Scientist: The target is the bacterial serine-protein kinase RsbW: MKNIKNKIDKKLTIKSSTANLSTVRNFIKSSALECGFDEETTGKIILAVDEACTNIIKHAYNYSPDGEILVNVKFYNKKFSIIITDNGSSFDSSLIPEPNLEEYLKQKKVGGLGMFLMRKLMDQIKYSHPAKGKNRVTLVKYLS

The starting design is an antibody Fv: VH: QITLKESGPTLVKPTQTLTLTCTVSGFSLTFLDIHWIRQPPGKALEWLGVIMSKGRKEYNAAFMSRLTITKDNSKNQVVLTMNNMDPVDTATYYCARERYVRNGLAYWGQGTLVTVSS VL: DIQMTQSPSSLSASVGDRVTITCKASQDVDHLLAWYQQKPGKAPKLLIYDASSRFTGVPDRFSGSGYGTDFTFTISSLQPEDIATYFCQQDEDLPLTFGQGTKLEIK

Predicted structure:
Amino acid sequence: MKNIKNKIDKKLTIKSSTANLSTVRNFIKSSALECGFDEETTGKIILAVDEACTNIIKHAYNYSPDGEILVNVKFYNKKFSIIITDNGSSFDSSLIPEPNLEEYLKQKKVGGLGMFLMRKLMDQIKYSHPAKGKNRVTLVKYLS
Amino acid sequence: QITLKESGPTLVKPTQTLTLTCTVSGFSLTFLDIHWIRQPPGKALEWLGVIMSKGRKEYNAAFMSRLTITKDNSKNQVVLTMNNMDPVDTATYYCARERYVRNGLAYWGQGTLVTVSS
Amino acid sequence: DIQMTQSPSSLSASVGDRVTITCKASQDVDHLLAWYQQKPGKAPKLLIYDASSRFTGVPDRFSGSGYGTDFTFTISSLQPEDIATYFCQQDEDLPLTFGQGTKLEIK
Repeated sequence: MKNIKNKIDKKLTIKSSTANLSTVRNFIKSSALECGFDEETTGKIILAVDEACTNIIKHAYNYSPDGEILVNVKFYNKKFSIIITDNGSSFDSSLIPEPNLEEYLKQKKVGGLGMFLMRKLMDQIKYSHPAKGKNRVTLVKYLS
Repeated sequence: QITLKESGPTLVKPTQTLTLTCTVSGFSLTFLDIHWIRQPPGKALEWLGVIMSKGRKEYNAAFMSRLTITKDNSKNQVVLTMNNMDPVDTATYYCARERYVRNGLAYWGQGTLVTVSS
Repeated sequence: DIQMTQSPSSLSASVGDRVTITCKASQDVDHLLAWYQQKPGKAPKLLIYDASSRFTGVPDRFSGSGYGTDFTFTISSLQPEDIATYFCQQDEDLPLTFGQGTKLEIK
């Protein structure tokens, strides 16, 4: 059995092509398992990261494969953080509706379903703009 | 319309346990975290803790030995319990909610002043 | 814990003046800094989030800037209703921590 790590800080840079999502998935999988997450929880983290990266490719880069996406994984004190940074176009996140379960169930194919999924799978989601021309989403999952 | 309201006793004797309830409306506790913050008269705000949408709790280390936060999603209530109250715990107590998409505590209750006195 | 230090502690200014308040974090908080207004007996009111974004309904005269550890809050033309205490808050890590506040008064 592999040793469980109490602290990591790893980075991965990919181009904004969906062809590179498998690389991100493997990066997240190995990092989460190394920190002691089980397979089921690791699968949830991967799904949330997939959704976040897909949103960046679609909205920040408008499907251009020439953008960059930096994926930084940090773990310490049982807090697993995935910090995803892009330098694509800012989208107006104020247009993402706040969760309303009754309205969501009635609205097929309405935008914001990705945010809803990420919030369901992760413990925290934060958006920030760390520098001019940079967008960031941070996904957090706690180890038990 | 998003609202939060703190309720509970306004006067507590030293050593007693404080119990405060935050009643929320306009959103679901299954999706959003609730923070507890207090402010002693004339002093800075102090973060006490958070109960996350999935039930995980995080407490300020300074208070963690005597602080409990619980919730009942179906009643839209979050409960703060603080044991062994002391006169230095006199403060206005707030519950607050973050913005959905962006950072920042956007929604606050009106606050309730709790005085700890013999 | 990330300590937030504001300057100045109090400030007196005339209507129409430009007011500047600074906030320094003991560690890098990225862009995750908010500014609040609090009037006596009232709950804090969010003005600025993500260092520079105005919350809904906040007048254009309020602005913020900065990144990392050094942040600035500005009122471009002070109005009588802006008398309050202003404070910053970092949202990078738990515990959430607040500046000690700047009491703003009208001369």

How does it sit?

Colleague: Every structure and binding outcome here is a prediction, with no affinity measurement behind it. Numbering runs sequentially along each chain. In CDR-H3, VH Y100 lies on the target's P97 to P99 loop, and VH R97 forms a salt bridge with target E98. CDR-H2 reaches target R119, Q124 and Y142, while CDR-L1 covers target S128 to P130.

Scientist: The first trial is D to I at VL position 30. The aspartate touches target P130 and pairs with R136. What happens?

Colleague: Predicted affinity falls, so the starting design remains the template, the running best on which mutations are made. The isoleucine cannot be placed reliably, but losing the salt bridge is the likely cost.

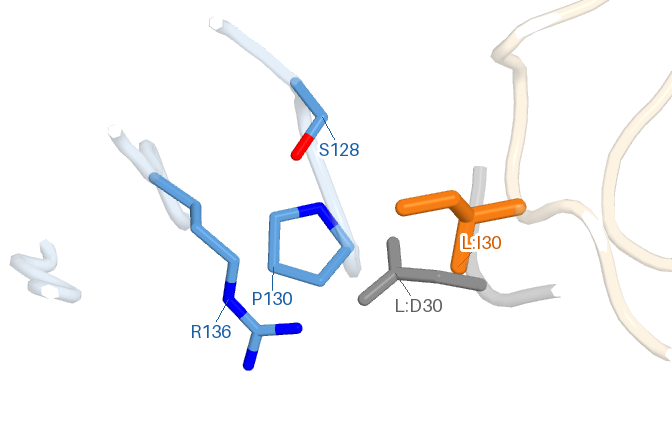
D to I at VL position 30 near target S128, P130 and R136, with the old side chain gray, the new one orange and the target blue. The close-ups each come from a single predicted structure, whose polar contacts are dashed; the description keeps to bonds found in a majority of the models.

Scientist: What about H to G at VL position 31? The histidine rests on target S128, H129 and P130, hydrogen bonding to the H129 backbone.

Colleague: The modelled interaction gets much stronger, and this becomes the template. Glycine makes no lasting contact, but VH F27, S28 and F31 all gain contact with target Y104. Removing the ring may let the Fv settle differently in this particular design.

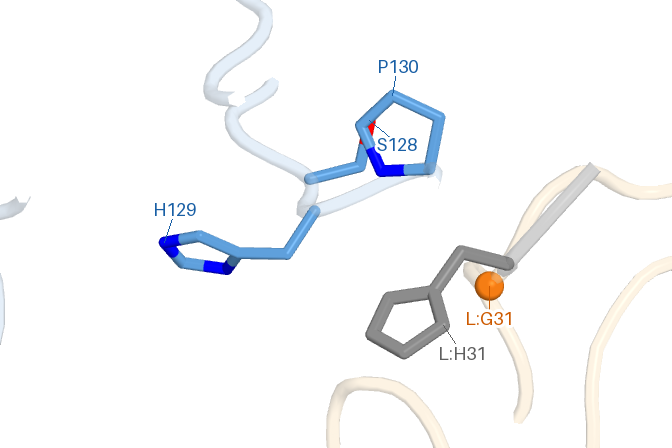
H to G at VL position 31, beside target S128, H129 and P130.

Scientist: Next come V to Q at VH position 101 and N to F at VH position 103. The valine touches target S93, I96 and Y127, and the asparagine grazes K126.

Colleague: The calculation favors the pair, and both carry forward. VH Q101 lies against target I125 and Y127, with a backbone-to-backbone hydrogen bond to Y127, while VH F103 covers target K126 and S128. The pose shifts, bringing VH F31 onto target P99 and N100 and taking VH F27 and S28 off target Y104. A closer fit along the target strand probably helps, though neither mutation is isolated.

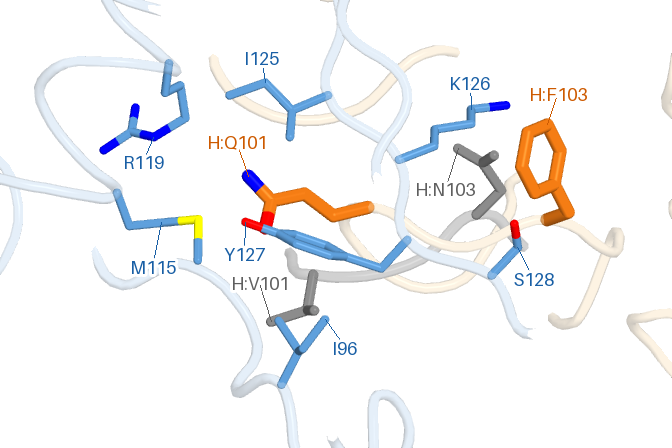
V to Q at VH position 101 and N to F at 103, along target I125 to S128.

Scientist: Now take L to I at VH position 32, R to M at VH 102, G to H at VL 31 and S to R at VL 53. The leucine touches target P99, and the arginine bonds to the target backbone at S93 and I96. The glycine skims target P130, and the serine has no regular partner.

Colleague: This is expected to be a stronger binder and becomes the template. VH I32 meets target E98, VH M102 meets target S94, and VL R53 meets target H129. The restored VL H31 hydrogen bonds to target S128 and touches H129, P130 and R136, so histidine seems acceptable in this setting. The credit belongs to the group.

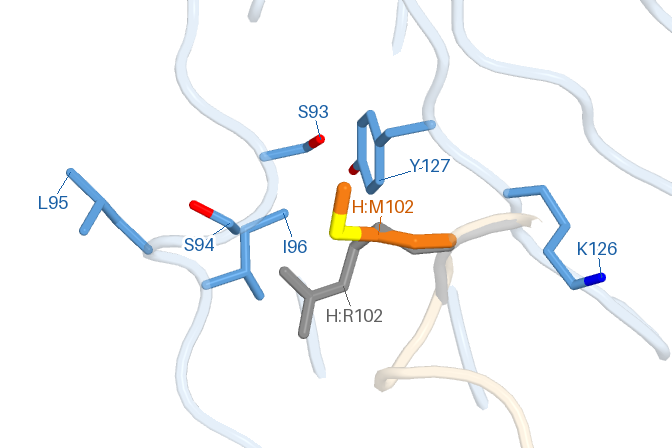
R to M at VH position 102, near target S93, S94 and I96.

Scientist: VH Y100 now sits on target I96, E98 and P99. What does Y to W at that position do?

Colleague: Predicted affinity holds level, and the template stays. Tryptophan covers the same residues, and VH T30 gains contacts with target L101 and R119. Either aromatic ring seems sufficient for this loop.

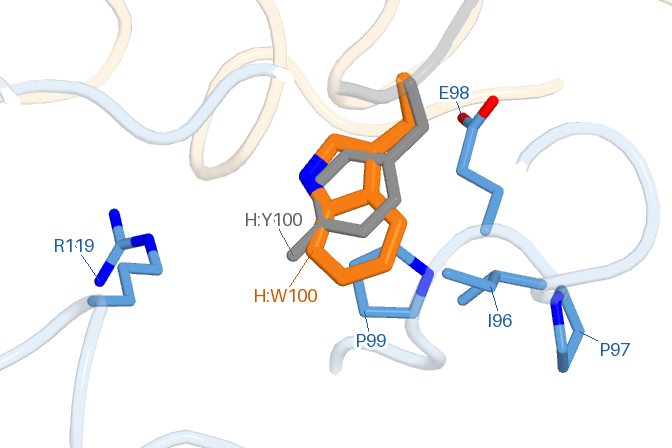
Y to W at VH position 100, against target I96 to P99.

Scientist: Another trial combines R to I at VH position 56, M to Y at VH 102, F to I at VH 103 and R to T at VL 53. In order, the old residues touch target Y142, S94, K126 with S128, and H129.

Colleague: The modelled interaction gets weaker, so none is kept. VH I56 touches target D123 and Y142, and VH Y102 reaches target S93, I96 and Y127. However, VH I103 and VL T53 have no stable partners, and VH Y100 loses packing against target I96 and E98, despite a new backbone bond. Poorer CDR-H3 packing may be responsible.

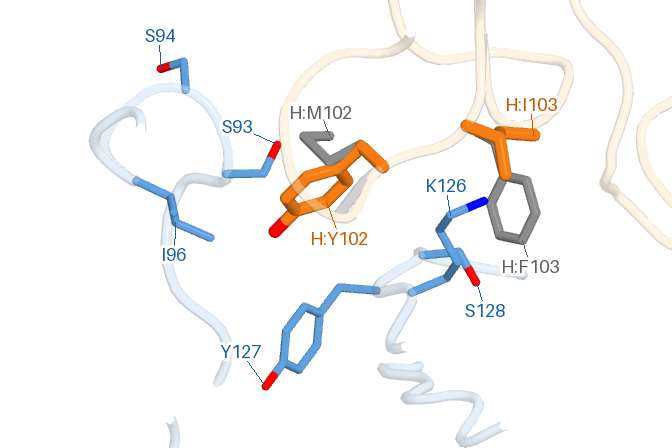
M to Y at VH position 102 and F to I at 103, near target S93, I96, K126 and Y127.

Scientist: And R to I alone at VL position 53, where the arginine leans on target H129?

Colleague: The calculation has no real preference, so arginine stays. Isoleucine also touches target H129, suggesting that the charge is unnecessary.

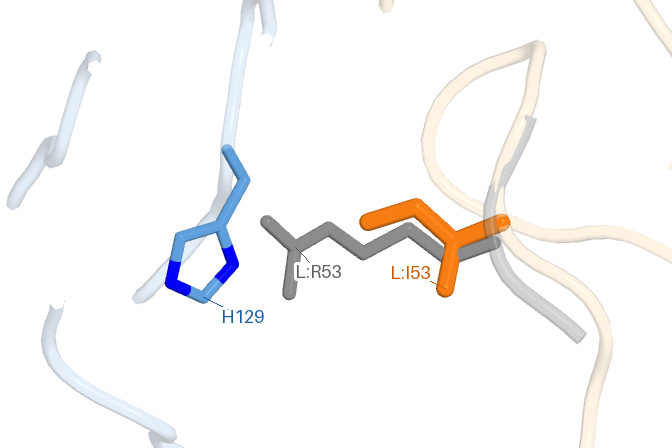
R to I at VL position 53, beside target H129.

Scientist: What about R to N at VH position 97, the salt-bridge partner of target E98?

Colleague: That is expected to be a weaker binder and is dropped. Asparagine holds no target contact, and VH F31 comes off target P99, N100 and L101, although some contacts form elsewhere. A short, neutral side chain probably cannot replace arginine's reach and charge in holding this loop.

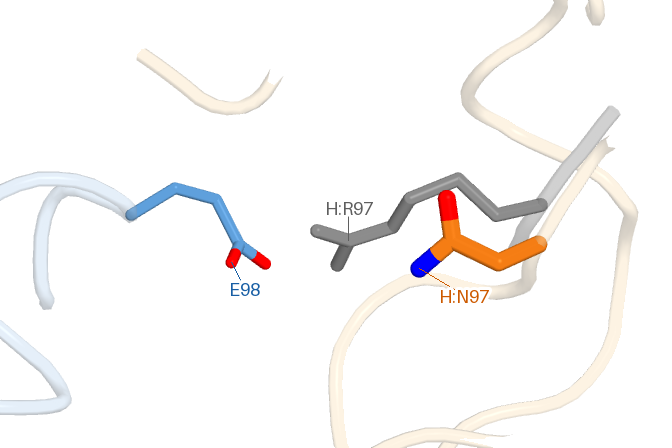
R to N at VH position 97, with target E98.

Scientist: Then consider K to M at VH position 54. The lysine hydrogen bonds to the backbone of target R119, K120 and M122.

Colleague: Predicted affinity is about the same, and the template keeps lysine. Methionine only brushes target R119 and M122, while VH E58 gains contact with target Y142. The lysine's bonds may do little more than repay the cost of shedding water.

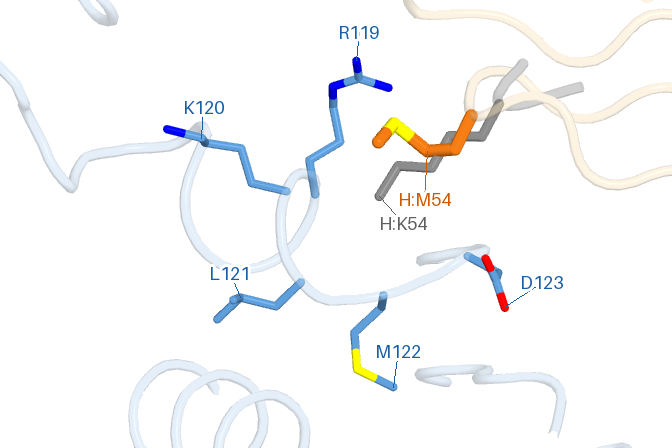
K to M at VH position 54, near target R119 to D123.

Scientist: How does L to I at VL position 32 fare? The leucine just grazes target S128.

Colleague: The modelled interaction is essentially unchanged, as is the template. Isoleucine makes the same glancing contact, so probably little depends on its branching.

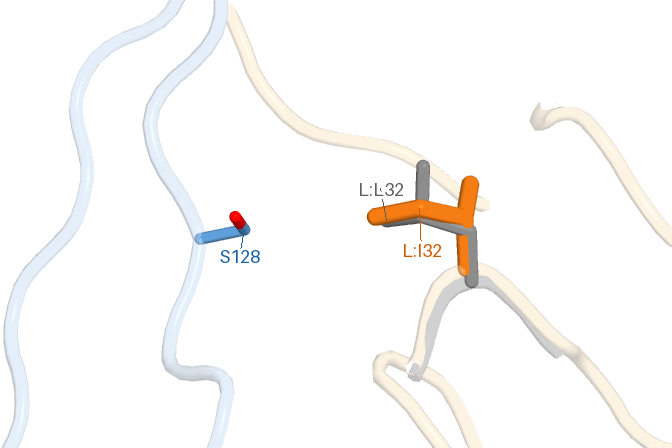
L to I at VL position 32, beside target S128.

Scientist: Next are Q to G at VH position 101, M to L at VH 102, H to N at VL 31 and R to S at VL 53. The old VH pair touches target I125, Y127 and S94, and the VL pair covers target S128 to P130 and R136.

Colleague: This set is disfavored by the calculation and left behind. VH G101 keeps the backbone bond to target Y127 but loses the packing, and VH L102 moves to target S93 and Y127. VL N31 contacts only target H129 and P130, and VL S53 is free. VH I32 and Y100 also stop packing against target E98. Thinner packing could explain it, with no single mutation clearly to blame.

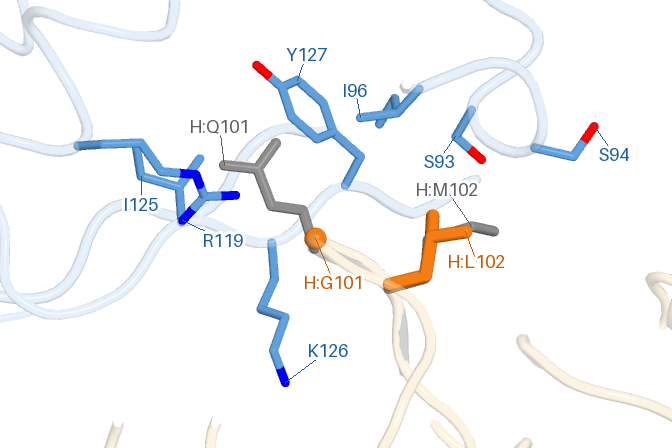
Q to G at VH position 101 and M to L at 102, near target S93, S94, I125 and Y127.

Scientist: What does R to S at VL position 53, next to target H129, do by itself?

Colleague: Predicted affinity barely moves, and the template stands. Serine gives up target H129, and VH I32 leaves target E98. This suggests that VL R53 contributes little and that the previous decline involves the other mutations.

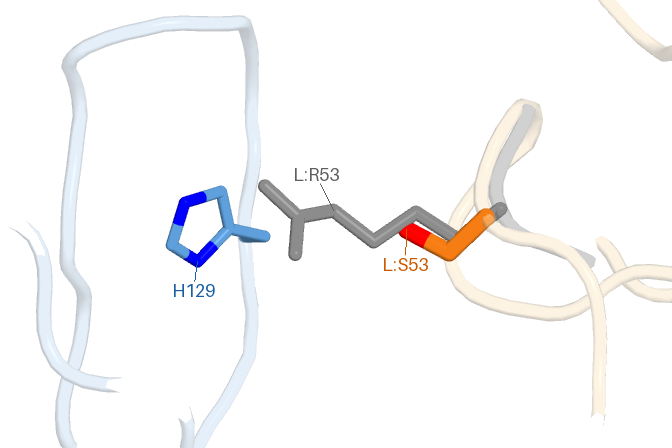
R to S at VL position 53, with target H129.

Scientist: And F to H at VH position 103, where the ring covers target K126 and S128?

Colleague: It is expected to bind about equally well, so phenylalanine stays. Histidine keeps only the contact with target K126. A flat ring against that lysine may be enough, which would fit the earlier isoleucine losing contact.

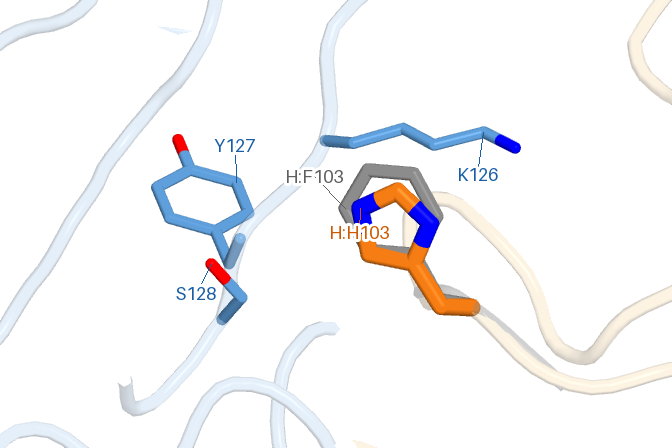
F to H at VH position 103, by target K126, Y127 and S128.

Scientist: What about Q to V at VH position 101? The glutamine touches target I125 and Y127 and makes that backbone bond.

Colleague: The calculation rates them alike, and glutamine remains. Valine keeps those contacts and adds target I96. The position probably needs backbone pairing and some packing more than it needs an amide.

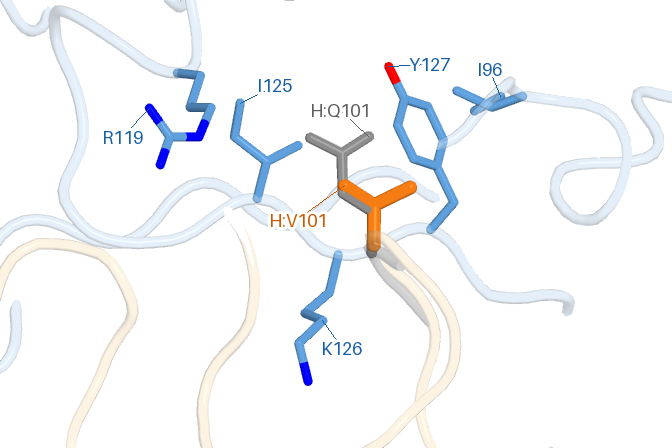
Q to V at VH position 101, near target I96, I125 and Y127.

Scientist: Now S to N at VH position 28, where the serine skims target E98.

Colleague: There is no clear change in predicted affinity, and the mutation is not kept. Asparagine skims target L101 instead, so the position appears peripheral.

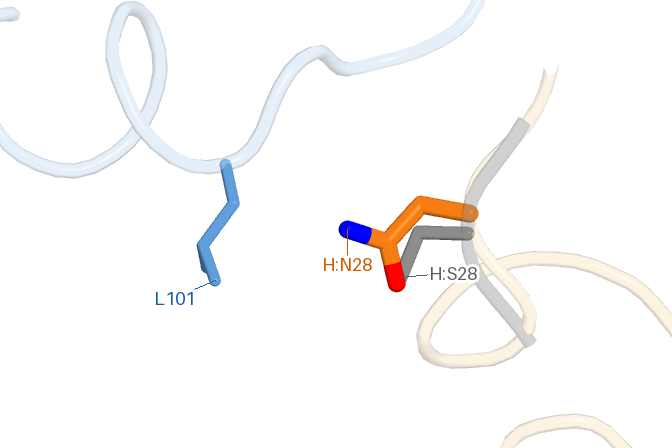
S to N at VH position 28, near target L101.

Scientist: One trial, all in VH, has K to S at position 54, E to Y at 58, E to W at 98 and M to W at 102. The lysine bonds to the target backbone, VH E58 brushes target Y142, VH E98 forms a salt bridge with target K126, and the methionine touches target S94.

Colleague: Predicted affinity falls sharply, leaving the template as it is. VH S54 grazes target D123, VH Y58 rests on target Y142, and VH W102 spreads over target S93, I96 and Y127 to H129. VH W98 touches target K126 without pairing with its charge, and VH F31 loses target N100 and Y104. The missing salt bridge and added bulk plausibly outweigh the new contacts, including a salt bridge from VH R56 to target D123.

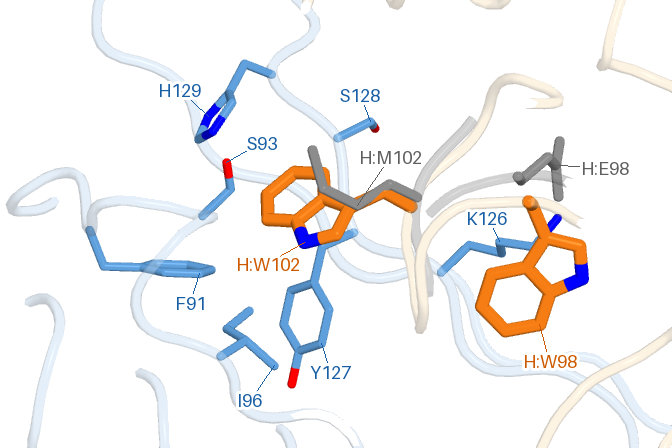
M to W at VH position 102 and E to W at 98, near target S93, I96 and K126 to H129.

Scientist: What of R to E at VH position 56, M to H at VH 102, F to E at VH 103 and D to H at VL 50? The old VH residues touch target Y142, S94, K126 and S128. The aspartate touches target S128 and bonds to the H129 backbone.

Colleague: The modelled interaction gets much weaker, and nothing carries forward. In a shifted pose, VH E56 keeps target Y142 and bonds to S144, VH H102 meets target K126, and VH E103 turns to bond with target S94. VL H50 loses contact, and VH F31 leaves target P99, N100 and Y104. Disturbing both strand and loop contacts is the likely cause, though the individual effects cannot be separated.

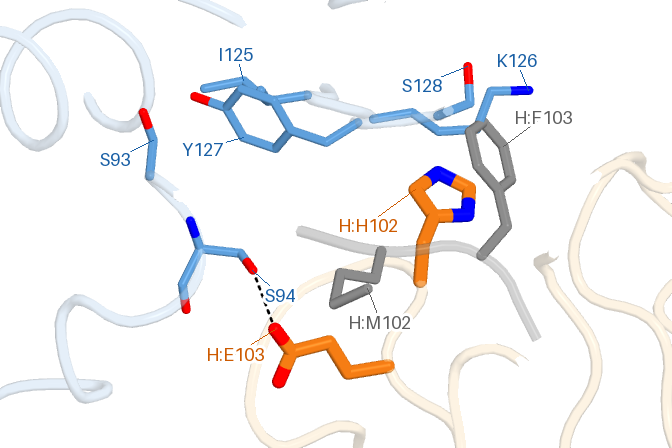
M to H at VH position 102 and F to E at 103, near target S93, S94 and I125 to S128.

Scientist: Which design comes out best overall?

Colleague: The template from the fourth trial: VH: QITLKESGPTLVKPTQTLTLTCTVSGFSLTFIDIHWIRQPPGKALEWLGVIMSKGRKEYNAAFMSRLTITKDNSKNQVVLTMNNMDPVDTATYYCARERYQMFGLAYWGQGTLVTVSS VL: DIQMTQSPSSLSASVGDRVTITCKASQDVDHLLAWYQQKPGKAPKLLIYDASRRFTGVPDRFSGSGYGTDFTFTISSLQPEDIATYFCQQDEDLPLTFGQGTKLEIK

It is expected to be a much stronger binder than the start, and its interface is modelled with confidence. It carries VH I32, Q101, M102 and F103 and VL R53, with VL position 31 back at histidine.

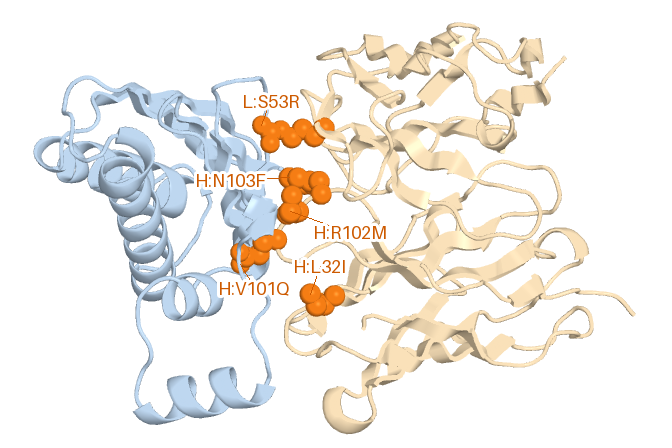
The whole final complex, with the target pale blue, the binder pale orange and side chains that differ from the start as orange spheres.

Scientist: So what does this target want from a binder?

Colleague: The predictions favor holding two target surfaces together. For target I96 to Y104, they favor a long positive side chain at VH 97 facing target E98, an aromatic ring at VH 100, and a pose that keeps VH F31 in contact. Along target I125 to S128, they favor backbone pairing and modest packing from glutamine or valine at VH 101, with a ring at VH 103. An acid at VL 30 is favored opposite target R136. VH E98, VH M102 and VL D50 also look worth keeping, though that evidence comes only from combined mutations.

VH 28 and 54 and VL 32 and 53 tolerate the single mutations tried, while the preference at VL 31 seems to depend on context. The predictions disfavor removing the salt bridges, and they disfavor combinations that gain contacts around VH 102 while loosening the hold on the target's loop or strand.